Our starting design is a nanobody, modelled against a DUF488 domain-containing protein from the Terrabacteria group.

The target sequence, possibly one domain of that protein, is: MAHIQLKRVYTAAQREDGVRVLVDRLWPRGVVKGDGRVSCWLKEVAPTHELRRTFHRDHDFAAFARNYRTELSEREEAKEALRQLCALAKTVERVTLVFASKDEQHNNAVVLRNVLFKTCHL

The starting nanobody is: QVQLVESGGSLVQPGGSLRLSCAASGRTSSINIMGWFRQAPGKEREFVAAIDRGGGSTNYADSAKGRFTLSRDNTKNTVYLQMNSLKPDDTAVYYCAAIELTGSGREYGMTFYWGQGTQVTVSS

Modelled complex:
Amino acid sequence: MAHIQLKRVYTAAQREDGVRVLVDRLWPRGVVKGDGRVSCWLKEVAPTHELRRTFHRDHDFAAFARNYRTELSEREEAKEALRQLCALAKTVERVTLVFASKDEQHNNAVVLRNVLFKTCHL
Amino acid sequence: QVQLVESGGSLVQPGGSLRLSCAASGRTSSINIMGWFRQAPGKEREFVAAIDRGGGSTNYADSAKGRFTLSRDNTKNTVYLQMNSLKPDDTAVYYCAAIELTGSGREYGMTFYWGQGTQVTVSS
């Protein structure tokens, strides 16, 4: 049903996932490259290391989300990556944003999906 | 190294039909998705239609559904966009696009390739 869905990268890949895009800046431990769980890695769209470290220290998701949206609108590499992700999402039936975090509600992929809905007219 | 060459753009009357083609050359075995975008003067480039390499999924923008049909000839590395019931709002430069997704032991980059564009003009 959802055109953009979110899954932990460790979940087995299913045909219905479409293109599985890794949106973390670091390659997840325990995921073998080439095993089909990651179709492409768009690390340039991920939060900076600084932002990730700050969130891990203070656990303030509201501040993380605001700062990540700022990175996506102002950092040139993030803006270009977002444009590429938007174009990809329009060309396929489903994109699954995959991420390593155990917190499926408070993570970068949740923020990114909302930005895509607001800016990429899917 | 993928090159895309579009052809078939023309001037047609409202209600008419055109068939666009896009021939891919170079390392085409790495292409996962091929399709069409268009850009009208003063507007952003917008999605029209795309098909994945496996041939299982074809996606159309709402403006194209029911009127446009995308097909692929894998033996010629070519995609075709059949455009029927053309309207003045379809006037645009139509660009072929190809997307390379790298997953099997490579850097996992995503690369877009674009053709030079072919002009479609729908005018009475």

Numbering runs sequentially along each chain, without an antibody scheme. Every structure here is a prediction, and every outcome is computed from those structures rather than measured.

The nanobody gathers framework residues Phe37 and Phe47, CDR2 residues Ala50 and Asn59, and CDR3 residue Ile99 around Thr91, on a target helix. Its Ile33, in CDR1, rests against the target's Val92. Further along CDR3, Met110 and Phe112 lie on the same helix, while Leu101 and Tyr108 reach a neighboring surface made largely of loops.

The first trial changes the binder's isoleucine 99 to tyrosine, and the design scores far below the start. Isoleucine fits against both Leu88 and Thr91 of the target helix, whereas tyrosine keeps only Leu88. The long, flat ring probably cannot fill the space that suits a compact, branched side chain.

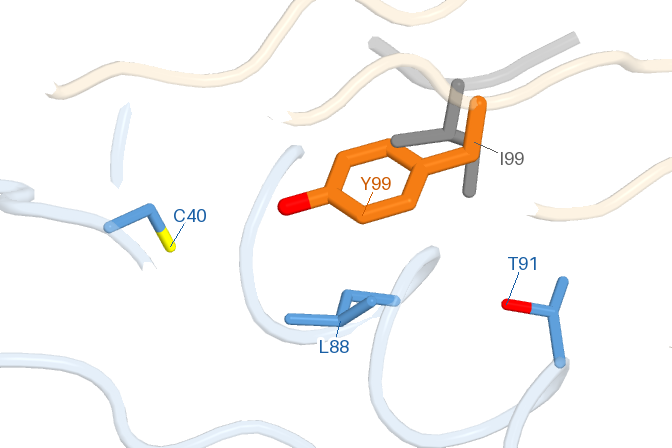
Isoleucine 99 to tyrosine near target Cys40, Leu88 and Thr91, with the old side chain gray, the new one orange and target residues blue. Here and below, any dashes link polar atoms that lie close in one sampled model; the text goes by what most predictions agree on, which may be fewer bonds.

Next come two CDR3 substitutions together, leucine 101 to valine and serine 104 to glycine. The modelled interface deteriorates. Leucine lies against the target's Val19 and Cys40, but the shorter valine only grazes Ser39 and Cys40. Glycine gives up serine's faint touch on target Gly34. Lost hydrophobic reach is a plausible cause, though a more flexible loop could also contribute.

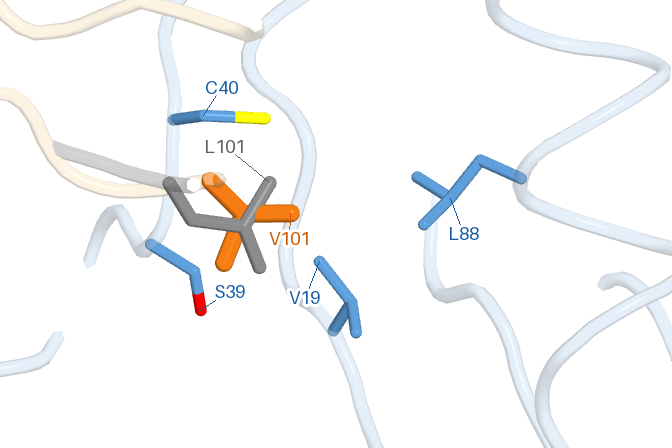
Leucine 101 to valine, with target Val19, Ser39, Cys40 and Leu88.

Changing phenylalanine 112 to glutamine also scores below the start. The ring covers Gln84 and Ala87 on the target helix. Glutamine stays against Gln84 and hydrogen-bonds to its backbone, but leaves Ala87. The polar bond apparently does not repay the loss of nonpolar cover.

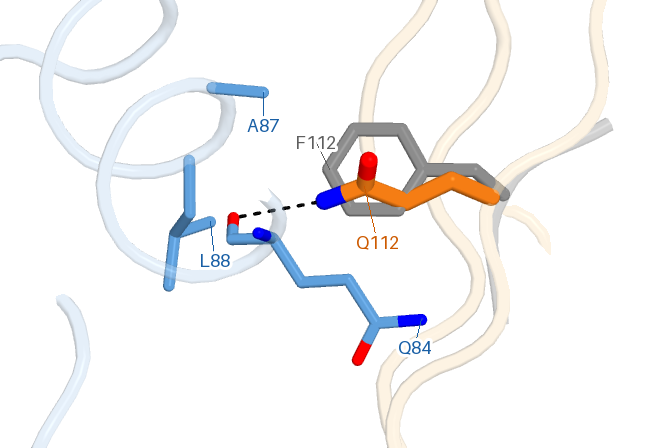
Phenylalanine 112 to glutamine, with target Gln84, Ala87 and Leu88.

With tyrosine 108 to asparagine, the design scores about level with the start, which remains the running best. Tyrosine sits among the target's Trp27, Lys33, Val38 and Trp41 and hydrogen-bonds to the backbone of Gly34. Asparagine merely brushes Trp41 and Glu44. So much contact disappears at so little cost that the tyrosine seems to contribute less than its appearance suggests.

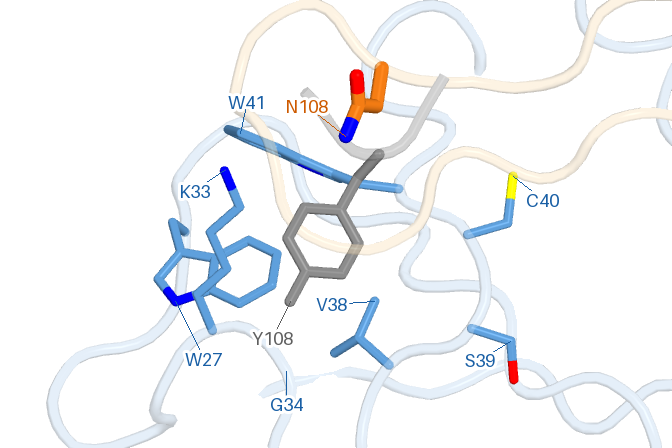
Tyrosine 108 to asparagine, with target Trp27, Lys33, Gly34 and Val38 through Trp41.

Now we pair alanine 50 to asparagine with isoleucine 99 to serine, and the result falls far below the running best. Both original side chains touch the target's Thr91, and isoleucine also meets Leu88. The variant has no reliable placement, so we cannot read new contacts. Making this snug patch more polar may be the trouble, but either substitution could be responsible.

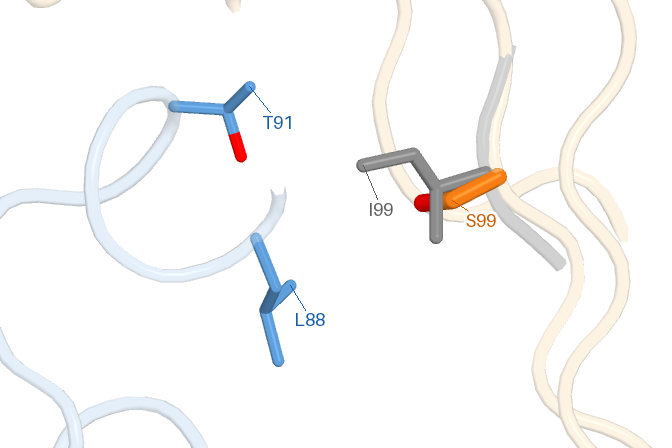
Isoleucine 99 to serine, laid onto the earlier pose, with target Leu88 and Thr91.

The next trial combines alanine 50 to leucine with serine 104 to threonine. The modelled interface deteriorates sharply, again with no trustworthy pose. Leucine keeps position 50 nonpolar but adds bulk where alanine already meets the target's Thr91. Crowding seems likely, although we cannot exclude an effect of threonine near target Gly34.

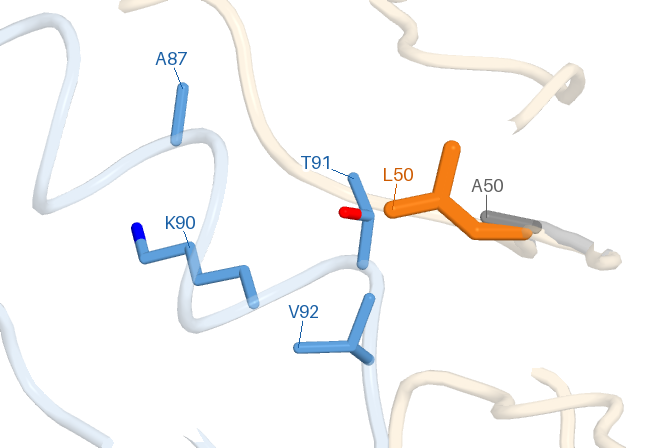
Alanine 50 to leucine, laid onto the earlier pose, with target Ala87, Lys90, Thr91 and Val92.

Phenylalanine 112 to tyrosine adds just a hydroxyl, and it scores far below the running best. The ring still covers the target's Gln84 and Ala87, and hydrogen bonds form to the backbone of Gln84 and Leu88. Elsewhere, however, the binder's Ile99 loses Leu88. Accommodating the hydroxyl may disturb the neighboring hydrophobic fit.

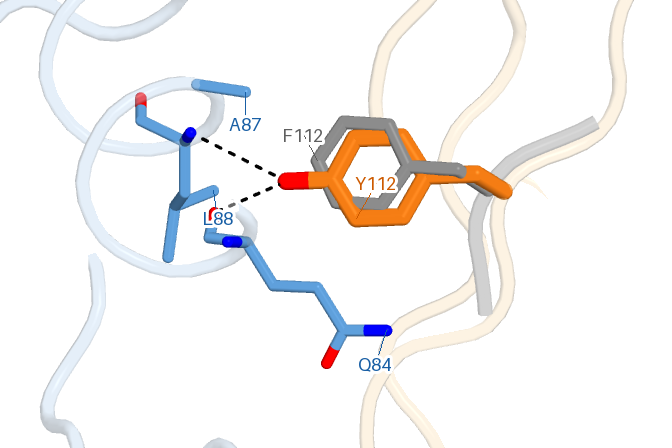
Phenylalanine 112 to tyrosine, with target Gln84, Ala87 and Leu88.

Taking serine 104 to arginine together with glycine 105 to asparagine leaves the modelled interface essentially unchanged. Serine's light touch on target Gly34 goes, and arginine finds no lasting partner. Asparagine skims target Lys33, where glycine had no stable contact. In this pose, that stretch of CDR3 appears exposed enough to tolerate larger polar residues.

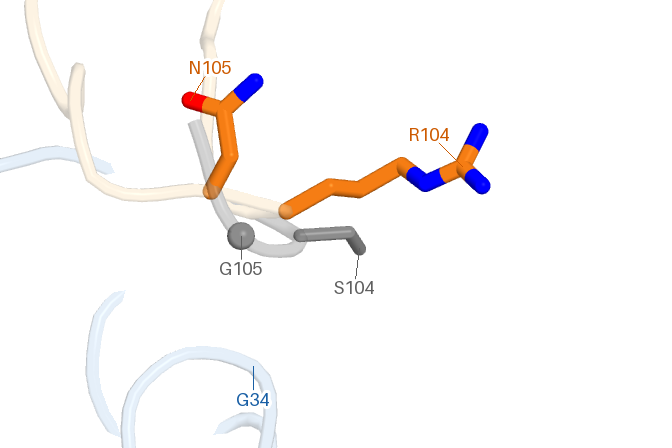
Serine 104 to arginine and glycine 105 to asparagine, with target Gly34.

Leucine 101 to phenylalanine scores below the running best. The ring retains the target's Val19 and Cys40 and adds Leu88, so the contacts alone do not explain the decline. Alongside the valine variant, this suggests that leucine's size and shape suit the site.

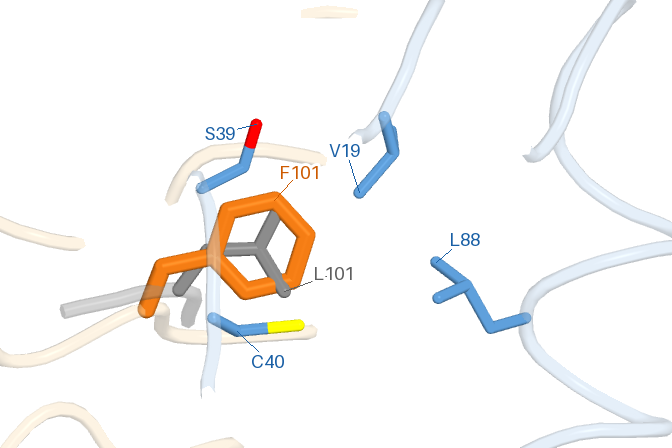
Leucine 101 to phenylalanine, with target Val19, Ser39, Cys40 and Leu88.

When we change tyrosine 108 to lysine, the modelled interface improves, and this becomes the running best. Lysine abandons tyrosine's contacts with the target loops and only grazes Gln84. Meanwhile, the binder's Thr102 gains a backbone-to-backbone hydrogen bond with target Trp41. The benefit may come from CDR3 settling differently. Removing the ring is evidently not enough, since asparagine brought no gain. We carry Lys108 forward.

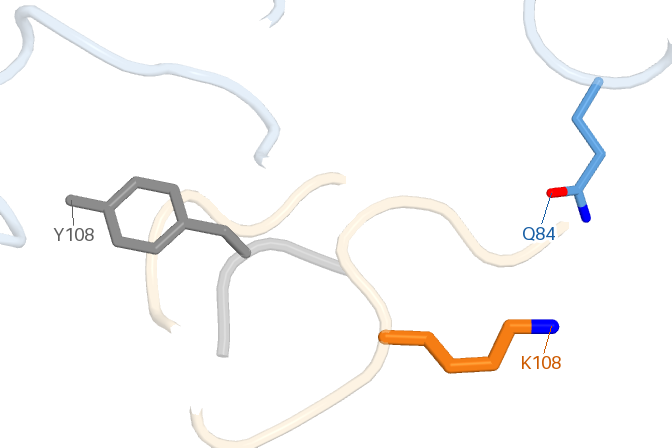
Tyrosine 108 to lysine, with the old binder laid onto the new pose and target Gln84 drawn.

On that background, glycine 109 to leucine scores far below the running best. Glycine lightly touches the target's Cys40 and Trp41, and leucine presses against both. But the binder's Thr102 loses its bond to Trp41, Ile99 loses Leu88, and Met110 loses Cys40. The added side chain seems to wedge its neighbors away from the target.

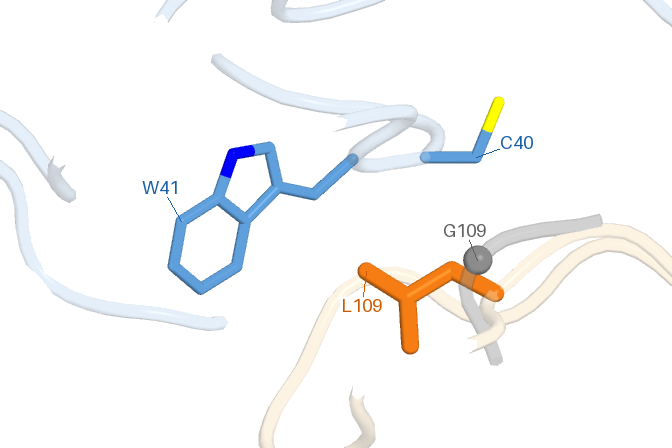
Glycine 109 to leucine, with target Cys40 and Trp41.

We then try glycine 105 to phenylalanine with methionine 110 to serine. The modelled interface deteriorates greatly, and no dependable pose emerges. In the running best, Gly105 skirts the target's Lys33, Trp41 and Lys43, while Met110 nestles among Cys40, Leu42, Gln84 and Leu88. Serine would leave that largely hydrophobic pocket underfilled, and phenylalanine might crowd the loop. This trial cannot separate the two effects.

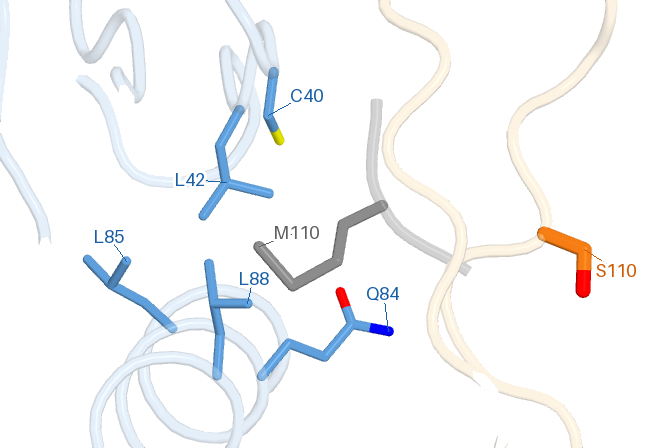
Methionine 110 to serine, laid onto the earlier pose, with target Cys40, Leu42, Gln84, Leu85 and Leu88.

Phenylalanine 112 to leucine lands far below the running best. Leucine holds the target's Ala87 but lets go of Gln84, the reverse of glutamine. Taken with tyrosine, these results suggest that the site prefers a ring broad enough to span both residues, with no polar tip.

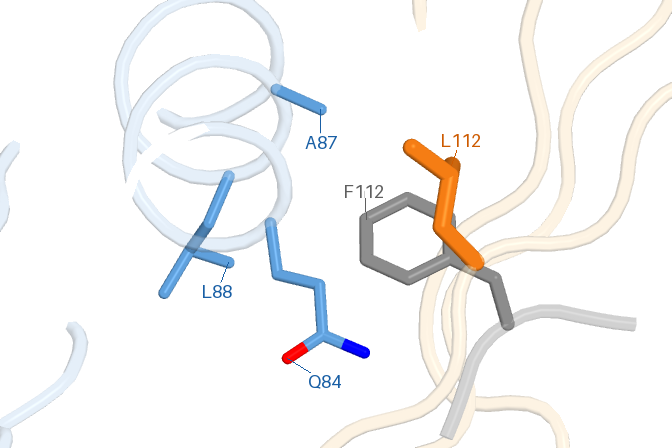
Phenylalanine 112 to leucine, with target Gln84, Ala87 and Leu88.

With glycine 109 to alanine, the modelled interface deteriorates steeply. Alanine touches the target's Cys40 and Trp41 as lightly as glycine does, but the binder's Met110 loses Cys40, as it did with leucine here. Either there is no room even for a methyl group, or the loop needs a backbone shape that glycine adopts more easily.

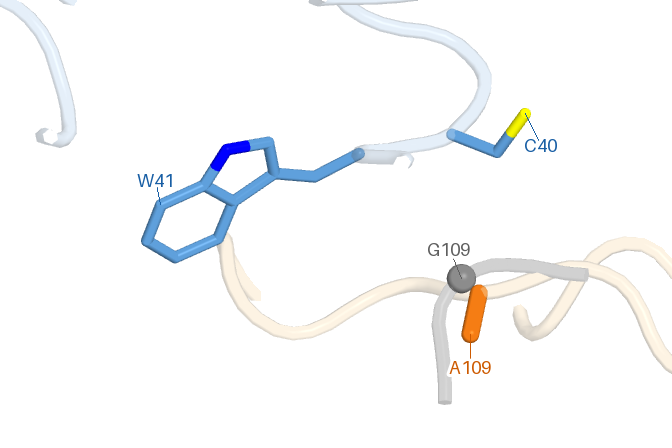
Glycine 109 to alanine, with target Cys40 and Trp41.

Alanine 50 to aspartate, on its own, scores far below the running best. Alanine's methyl sits against the target's Thr91, and the variant cannot be placed with confidence. Burying a charge there would probably be costly. Since the variants carrying asparagine and leucine fared similarly, limited space is a likely common explanation.

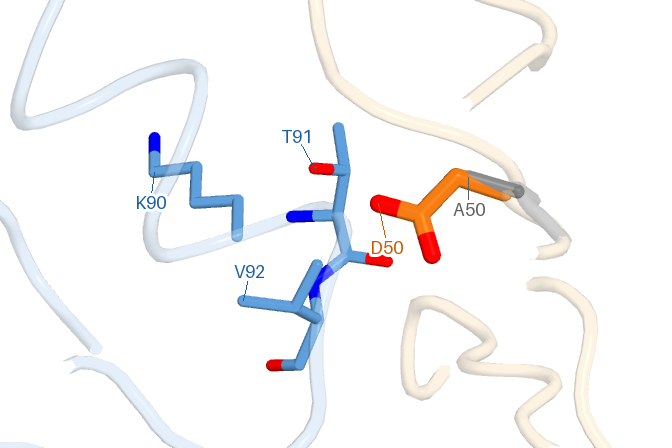
Alanine 50 to aspartate, laid onto the earlier pose, with target Lys90, Thr91 and Val92.

Now glycine 103 to proline comes with methionine 110 to isoleucine. The pair scores above the running best, and both are kept. Proline trades glycine's backbone hydrogen bond with target Ser39 for contact with Trp27 and Val38, a patch Tyr108 once covered. Isoleucine preserves methionine's contacts with Cys40, Leu42, Gln84 and Leu88 and adds a hydrogen bond from its own backbone to Gln84. The binder's Gly105 also gains a backbone bond to target Lys43. A stiffer loop and a well-filled pocket may both help, but neither substitution is tested alone.

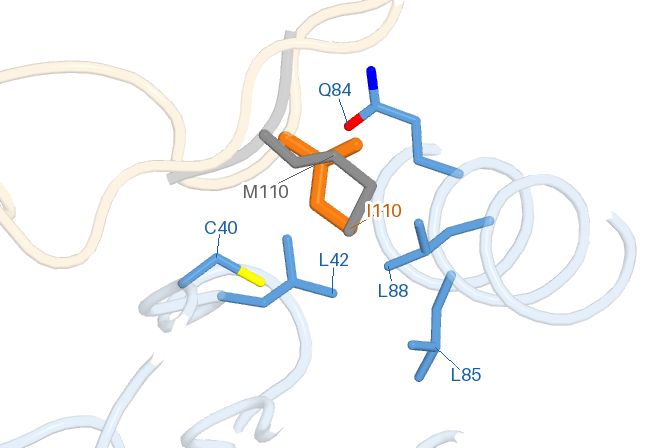
Methionine 110 to isoleucine, with target Cys40, Leu42, Gln84, Leu85 and Leu88.

That design is the best overall. It carries Pro103, Lys108 and Ile110, scores above the start, and has a confidently predicted interface.

Its sequence is: QVQLVESGGSLVQPGGSLRLSCAASGRTSSINIMGWFRQAPGKEREFVAAIDRGGGSTNYADSAKGRFTLSRDNTKNTVYLQMNSLKPDDTAVYYCAAIELTPSGREKGITFYWGQGTQVTVSS

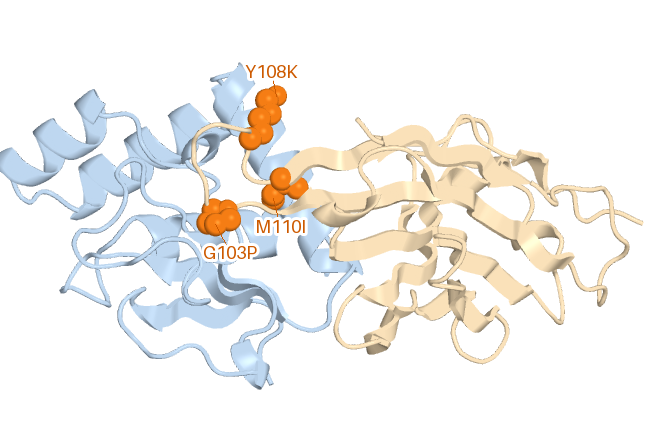
The whole final complex, with the target pale blue, the binder pale orange and side chains that differ from the start as orange spheres.

So what does this target want from a binder? The predictions favor close, mostly nonpolar packing along its helix from Gln84 to Thr91. On the binder, that means a small alanine at 50, a branched isoleucine at 99 and an unadorned phenylalanine ring at 112. Ile33, Phe37, Phe47 and Asn59 complete the surface around target Thr91 and Val92, though they go untested. Leucine at 101 and an aliphatic side chain at 110 link the helix to the hydrophobic surface around target Val19, Cys40 and Leu42.

Along the target's loops, the predictions favor a CDR3 that lies close enough to make backbone hydrogen bonds, notably from Thr102 to target Trp41. The preferred loop has glycine at 109, lysine at 108, and proline at 103 in combination with isoleucine at 110. They argue against bulk or charge at 50, any side chain at 109, larger rings in place of the aliphatic residues at 99 and 101, and adding a contact at the expense of the packing around it.